Substitutions in a minibinder against retinoid-binding protein 7

Target, retinoid-binding protein 7: MTLRIDFATRKIAKMLKPQKVIEQNGDSFTIHTYSSLRNYSVTFKVGEEFDEDTKGLDNRKCKSLVTWDNDRLTCVQKGEKKNRGWIHWIEGDLLHLEMFCEGQVCKQTFQRA

Starting binder: GVINSAEVPGMTFREAARLSRRTGRPVRYVFRDHGAQFTLDQLRLLLRQARAKFEAAERAGDKRRARKFRRLMRAVKDQIRLKEAAQ

The predicted pose of the binder on its target:
């Protein structure tokens, strides 16, 4: 079972080729998420609530706030879905992403290119 | 110009905040997929999106894109079956 799940996951990742491009100036960020299926971009300043429209992802409007949690960027996305948000952080050459919504957690890891 | 994050390996977002303020230069990162875990809900969303792209490619007569998205749909359906069977 584990080998079959790993194979299927690698096949999807190979087809999507997800990539993050981030530009940061002080506490201001633009995060681009590219894939063969959809692209999404968000711009924010840490500590300042902003209106977000997740067009290309799940197409939901929310009020979003990114804050620092030590070296982590933690986002709360207030809208129809409860307990929705994400956490981005760097560990060596890896970028970690946890996305959560209504008790479900998705984890992604990206390597510095 | 920008500071390429690769020039300072392991630099965190907080460190980059200080560096960019000190230098007046933004920091740019490029990261590529290294691993993913998809929830069942995310797989279902991926399937809907891939199906929409496939249908658009068929309407446009773009056989190469239609084949690409058909393969993606199959891969996502396979993963859905595996996760549903493991419940």
């Amino acid at each position: 079972m584990t080998l079959r799940i790993d194979f299927a996951t690698r096949k999807i990742a190979k087809m999507l080729k997800p990539q993050k491009v981030i530009e940061q100036n002080g506490d201001s960020f633009t995060i681009h998420t590219y894939s063969s299926l959809r692209n999404y971009s968000v711009t924010f300043k840490v500590g300042e609530e902003f209106d977000e429209d997740t067009k290309g992802l799940d197409n939901r409007k929310c009020k979003s706030l990114v804050t620092w949690d030590n070296d982590r960027l933690t986002c709360v996305q207030k809208g129809e879905k409860k307990n929705r948000g994400w956490i981005h952080w760097i560990e060596g050459d890896l970028l970690h992403l946890e996305m959560f919504c209504e008790g479900q957690v998705c984890k992604q890891t990206f390597q510095r290119a | 110009g920008v500071i390429n994050s690769a020039e300072v390996p392991g630099m965190t977002f907080r460190e980059a905040a200080r560096l960019s303020r000190r230098t007046g230069r933004p920091v740019r990162y490029v990261f590529r997929d290294h691993g993913a875990q998809f929830t069942l809900d995310q797989l279902r969303l991926l399937l809907r999106q891939a199906r929409a792209k496939f249908e658009a490619a068929e309407r446009a007569g773009d056989k190469r894109r239609a084949r690409k998205f058909r393969r993606l749909m199959r891969a996502v359906k396979d993963q859905i079956r595996l996760k549903e069977a493991a419940q």

Every structure and outcome here is a model's prediction about the interface, and none is a laboratory measurement.

1. A17->L/R32->I. The binder's helical A17 rests against target G26, while its strand residue R32 pairs backbones with target Q111 and touches A113. Predicted binding is greatly reduced. The binder shifts, with L17 reaching target I22, F29 and W68, and I32 pairing with T109 instead. The larger leucine may crowd its neighbour, binder F13, which loses contacts, though either substitution could cause the slip. The starting binder remains the working design.

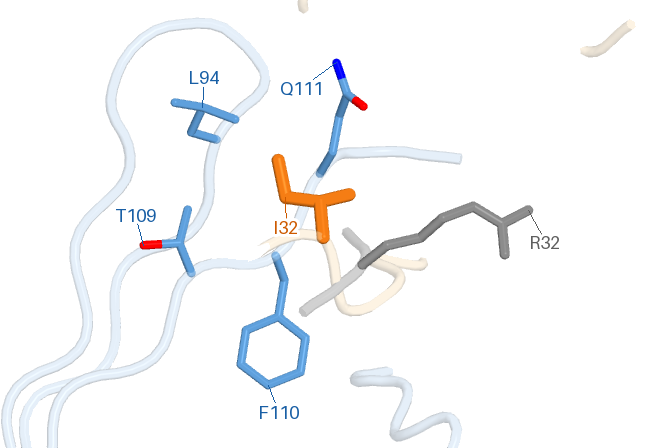
R32->I near target T109, F110 and Q111, with the old binder overlaid on the new pose; old side chains are gray, new ones orange and target residues blue. Here and below, any dashes link polar atoms that lie close in one sampled model; the discussion ignores those that don't recur across predictions.

2. S5->N/Y29->A/H34->K/Q37->S. Binder S5 hydrogen-bonds to target R112. Along the binder's strand, Y29 contacts target I22, Q24 and I90, H34 lies against L94 and T109 through Q111, and Q37 pairs with K107. Predicted binding is essentially unchanged, so the working design stays. K34 keeps the histidine's partners, and A29 and S37 keep their backbone bonds, suggesting that pairing matters more here than the tyrosine ring.

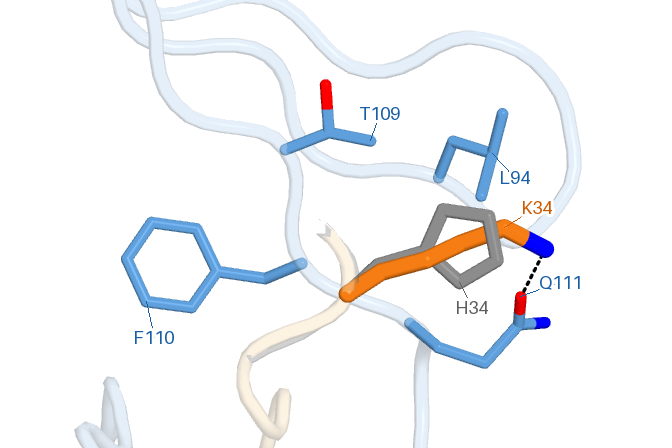
H34->K beside target L94, T109, F110 and Q111.

3. F13->Y/A16->R/V27->T/Q49->D. Binder F13 fills a largely hydrophobic target pocket that includes I22, F29, W68, L73, I90 and L95. Binder A16 grazes target Q24, V27 pairs with it, and Q49 meets target L37 and the L57 backbone. This mutant's predicted binding is sharply reduced, and the model cannot place it reliably. Burying a hydroxyl in the pocket could be costly, but the other substitutions may share the blame.

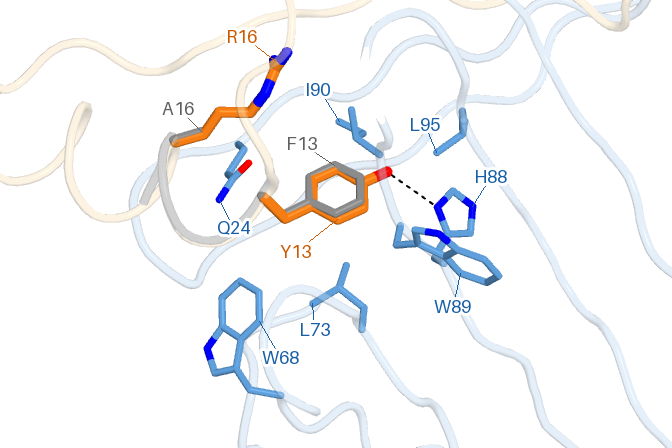
F13->Y and A16->R with target Q24, W68, H88 and I90.

4. V2->Y/F13->K/A50->F/A75->L. Binder V2 has no lasting partner, F13 occupies the pocket, A50 brushes target L37, and A75 touches target K11 and M15. The result is a large reduction in predicted binding. K13 hydrogen-bonds to target H88 but gives up I22, W89 and L95, and a charge probably suits this greasy site poorly. F50 reaches target I12 and L16, while binder F38 and V76 lose I12, which hints at crowding.

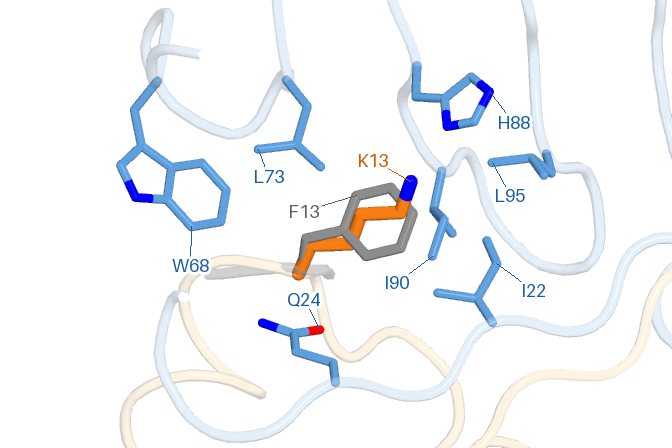
F13->K among target I22, W68, L73, H88 and I90.

5. S5->P/F31->M/L46->W/R71->Y. Binder S5 bonds to target R112, and F31 pairs with target K20 while its ring meets I90, L95 and F110 through R112. Binder L46 skims target L16 and L37, and R71 skims M15. Predicted binding is heavily reduced, with no trustworthy arrangement to inspect. Proline cannot make serine's side-chain bond and tryptophan may be too bulky, but these are guesses.

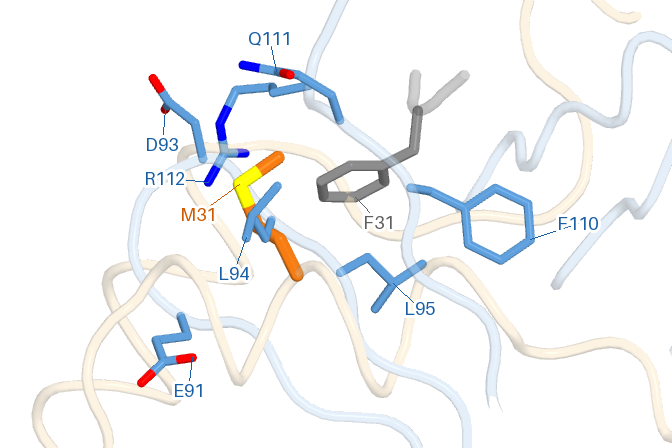
F31->M overlaid on the earlier design's pose, near target L95, F110 and R112.

6. P26->R/Y29->L/F31->Y/L82->M. Binder P26 touches target N25, Y29 and F31 both reach target I90, and L82 lightly meets target R4 and A8. Here predicted binding is reduced. Y31 keeps the phenylalanine's partners, but the pose moves, and binder G35 and Q37 lose their backbone bonds to target T109 and K107. That fraying of the strand plausibly explains the loss, whichever substitution triggers it.

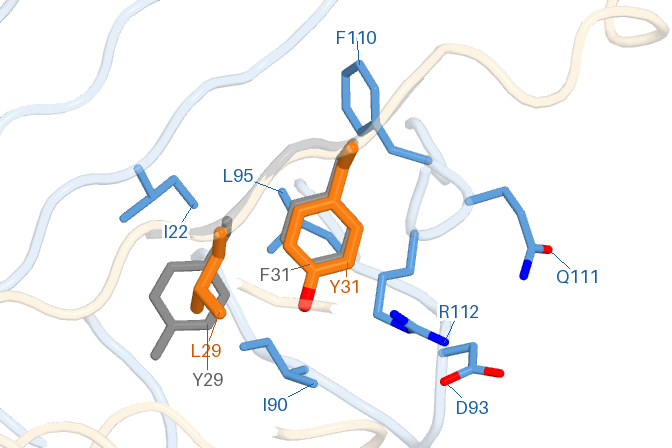
F31->Y and Y29->L with target I22, I90, L95 and F110.

7. F13->H/Y29->H/T39->V/K53->S. Binder F13 sits in the pocket and Y29 lies over target I22 and I90, while T39 touches target C106 and K53 touches target L37. A steep reduction in predicted binding follows, and no dependable complex emerges. Histidine keeps a ring at 13 but makes it polar, which may be unwelcome there, although this mutant cannot isolate that effect.

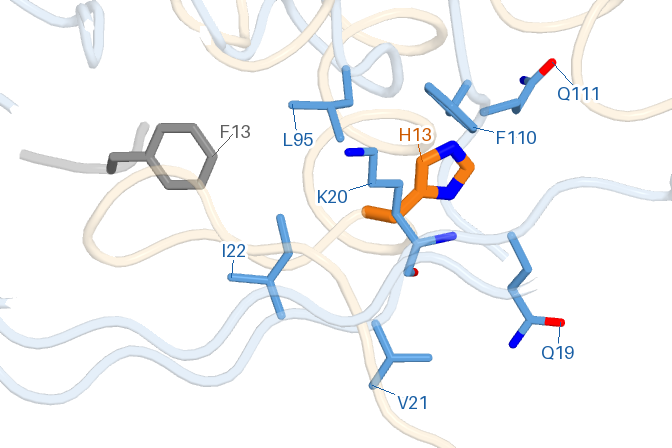
F13->H overlaid on the earlier design's pose, with target K20, I22, L95 and F110.

8. D33->S/Q79->L. Binder D33 pairs with and rests against target P18. Q79, on the binder's third helix, touches target A8 and I12 and hydrogen-bonds to T9. Predicted binding is greatly improved, and this mutant becomes the working design. L79 trades the hydrogen bond for nonpolar contact along the target helix, now including I5, while S33 adds target F110. Both substitutions probably fit these hydrophobic surroundings better, and their shares cannot be separated.

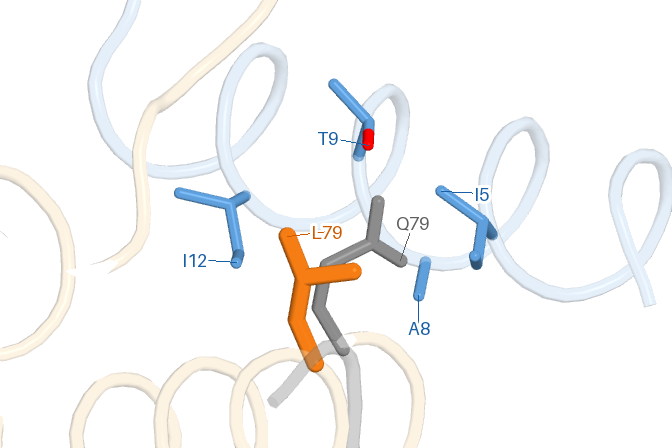
Q79->L against target I5, A8, T9 and I12.

9. R28->N/Y29->M/S33->K/R71->M. Binder R28 lies against target V21, Y29 contacts I22, Q24 and I90, S33 meets P18 and F110, and R71 grazes M15. Against the new working design, predicted binding is greatly reduced. N28 only brushes its neighbours, and M29 loses the bond to target Q24. K33 gains a bond to target Q108, but returning a charge beside F110 may cost more than that earns.

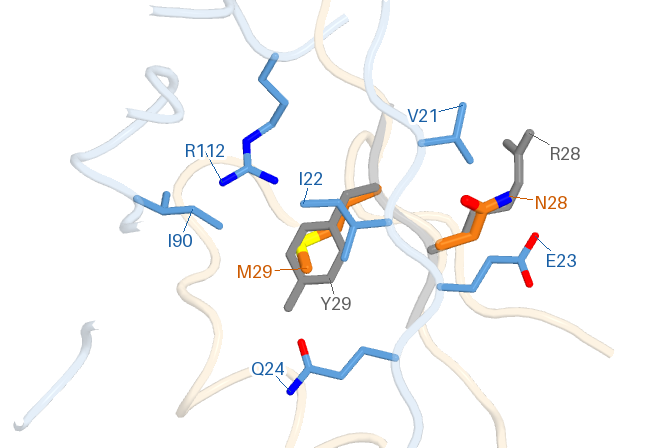
Y29->M and R28->N near target V21, I22, Q24 and I90.

10. R32->Y/A50->V. Binder R32 pairs with target Q111 and touches A113, the chain's last residue, while A50 sits just within reach of target L37. Predicted binding comes out reduced. Y32 adds target Q19 and V50 settles against L37, yet binder F38 loses target I12 and Q49 loses its bond to G56. Extra bulk may be nudging neighbours out of place.

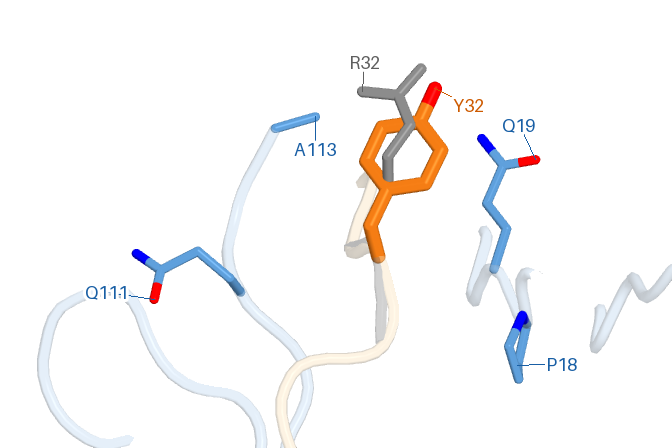
R32->Y beside target P18, Q19, Q111 and A113.

11. R21->F/Y29->V/A50->N/K53->Y. Binder R21 forms a salt bridge with target D27, Y29 contacts I22, Q24 and I90, and A50 and K53 face L37. For this mutant, predicted binding is strongly reduced. F21 finds no steady partner and V29 keeps its backbone pairing, while Y53 gains target R38 and G56. The missing salt bridge is a reasonable suspect, though an unproven one.

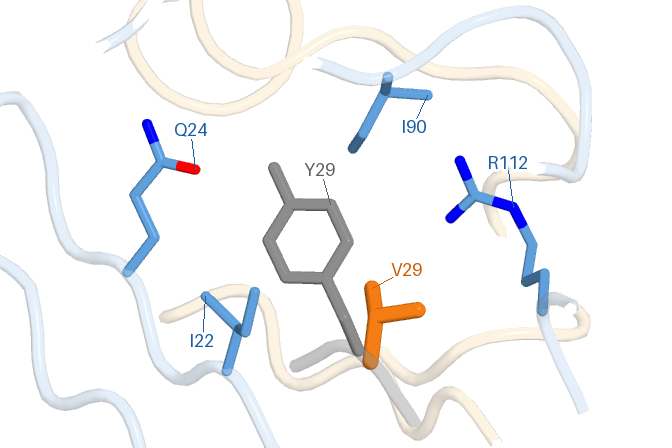
Y29->V with target I22, Q24, I90 and R112.

12. S5->I/F31->L/R32->M/K53->G. Binder S5 bonds to target R112, F31 and R32 pair with target K20 and Q111, and K53 touches L37. Predicted binding is reduced by a wide margin, and the binder's placement is uncertain. Glycine could loosen the second helix, and isoleucine removes a hydrogen-bonding group, but there are no reliable contacts to test either idea.

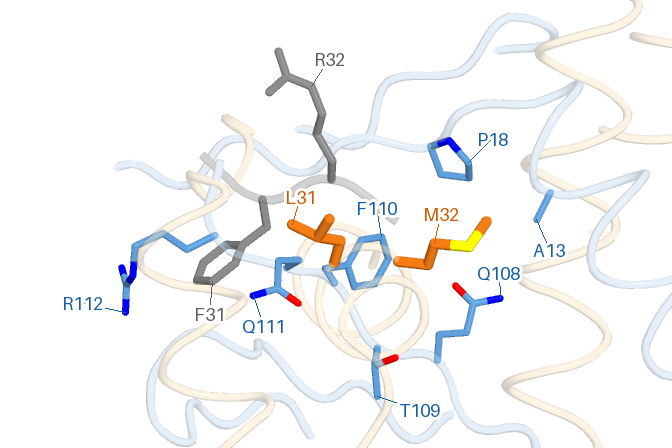
F31->L and R32->M overlaid on the earlier design's pose, near target P18, F110 and Q111.

13. Q37->E/L45->I/L46->M/V76->F. Binder Q37 pairs with target K107, and on the binder's helices L45 touches target D58, L46 touches L16, and V76 touches I12. Predicted binding is improved, making this the working design. F76 spans target I12, L16 and L37, M46 moves to L37 and R38, and I45 stays with D58. E37 adds contact with target C106 and K107 and a backbone bond to Q108. Fuller hydrophobic filling and a better-anchored strand may both contribute.

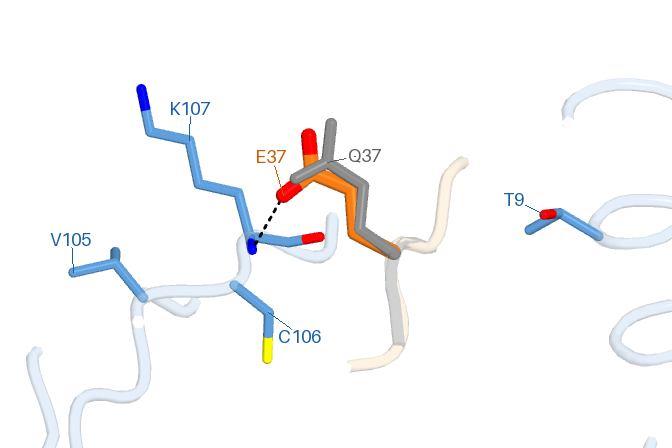
Q37->E near target T9, V105, C106 and K107.

14. F13->Y/A17->E/E37->L/K53->A. Binder F13 fills the pocket, A17 rests on target G26, E37 engages C106 through Q108, and K53 now bonds to the L37 backbone. The outcome is reduced predicted binding. Y13 keeps the pocket contacts and bonds to target H88, so tyrosine can physically fit. However, E17 brings a like charge near target D27, binder L37 retains only backbone pairing, and A53 loses contact. Any of these could matter.

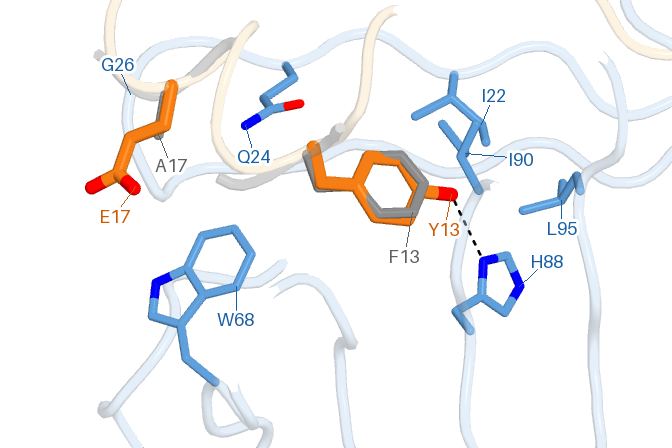
F13->Y and A17->E with target Q24, G26, W68 and H88.

15. F13->V/G35->Q. Binder F13 is the pocket residue, and G35 bonds to target T109 through its backbone. Predicted binding is about unchanged, and the mutant is not carried forward. V13 still touches target F29, W68, L73 and I90, and Q35 preserves the backbone bonds. Given the lysine, histidine and tyrosine mutants, the pocket seems to care more about nonpolar character than size.

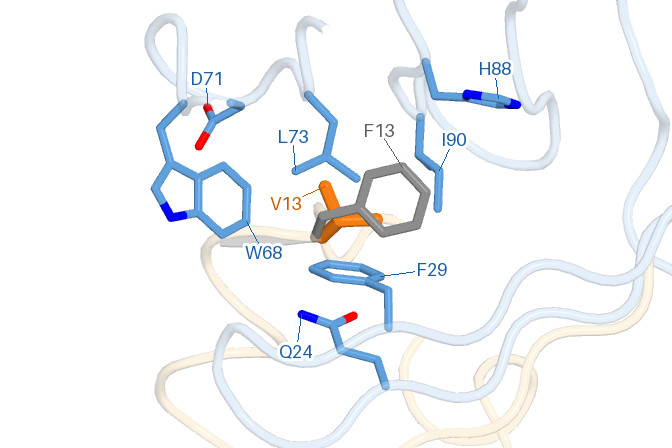
F13->V among target F29, W68, L73 and I90.

16. V27->L/Y29->I/S33->I/F38->Y. Binder V27, Y29 and S33 pair with target Q24, I22 and P18 respectively, and F38 lies against target T9, I12 and L16. With predicted binding effectively unchanged, the working design stands. All these pairings survive, I33 still meets target F110, and Y38 lets go of L16. As with alanine at 29, the backbone appears to do the essential work.

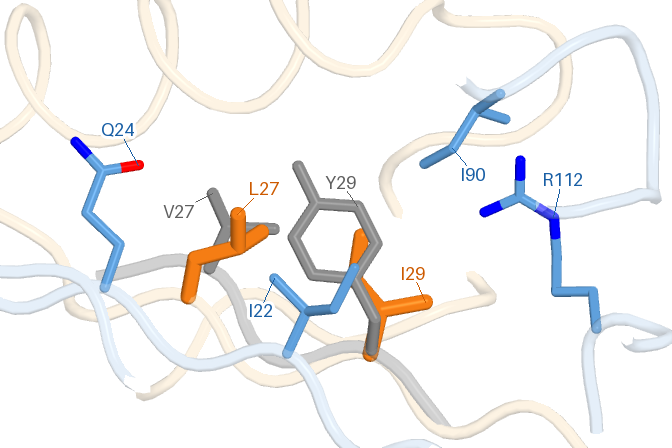
Y29->I and V27->L beside target I22, Q24 and I90.

17. F31->L/K68->N. Binder F31 pairs with target K20 and contacts I90, L95 and F110 through R112, while K68 bonds to the target's S36 backbone. Predicted binding is largely unchanged, and neither substitution is kept. L31 loses target I90 but holds the rest, and N68 makes no lasting contact. Leucine is apparently tolerated, so mutant 12 probably suffered from its other substitutions or their combination.

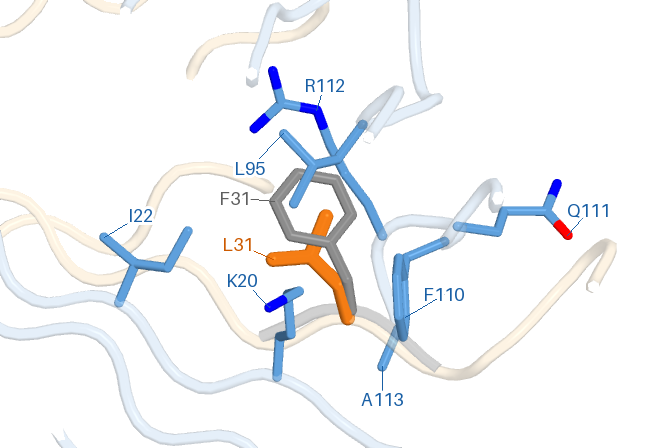
F31->L with target K20, L95, F110 and R112.

The best design overall is mutant 13, which carries D33->S/Q37->E/L45->I/L46->M/V76->F/Q79->L. Its interface is modelled confidently, and its predicted binding is greatly improved over the start.

Final binder: GVINSAEVPGMTFREAARLSRRTGRPVRYVFRSHGAEFTLDQLRIMLRQARAKFEAAERAGDKRRARKFRRLMRAFKDLIRLKEAAQ

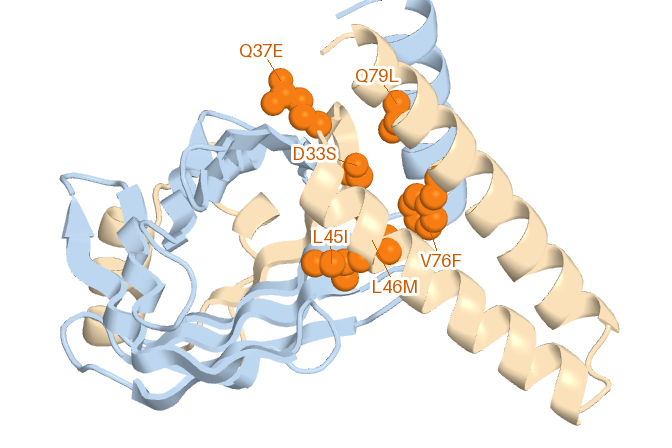
The final complex, with the target pale blue, the binder pale orange and side chains that differ from the start as orange spheres.

The predictions favor a binder whose strand, residues 27 to 37, stays paired with target P18 to Q24 on one side and K107 to A113 on the other. Side chains at 29, 34 and 35 can vary. Binder 13 suits a nonpolar residue for the pocket around target W68, L73 and I90, and 31 suits phenylalanine or leucine against L95 and F110.

Both gains include hydrophobic residues facing the target's I5 to L16 helix: leucine at 79, which came with an uncharged 33, and phenylalanine at 76, which came with E37, I45 and M46. The predictions also lean toward keeping binder R21 opposite target D27, retaining R32 and K53, and leaving 17 and 50 small. They argue against polar or charged groups at 13, an acid near target D27, and anything that shifts the strand pairing, though most of this evidence comes from combined substitutions.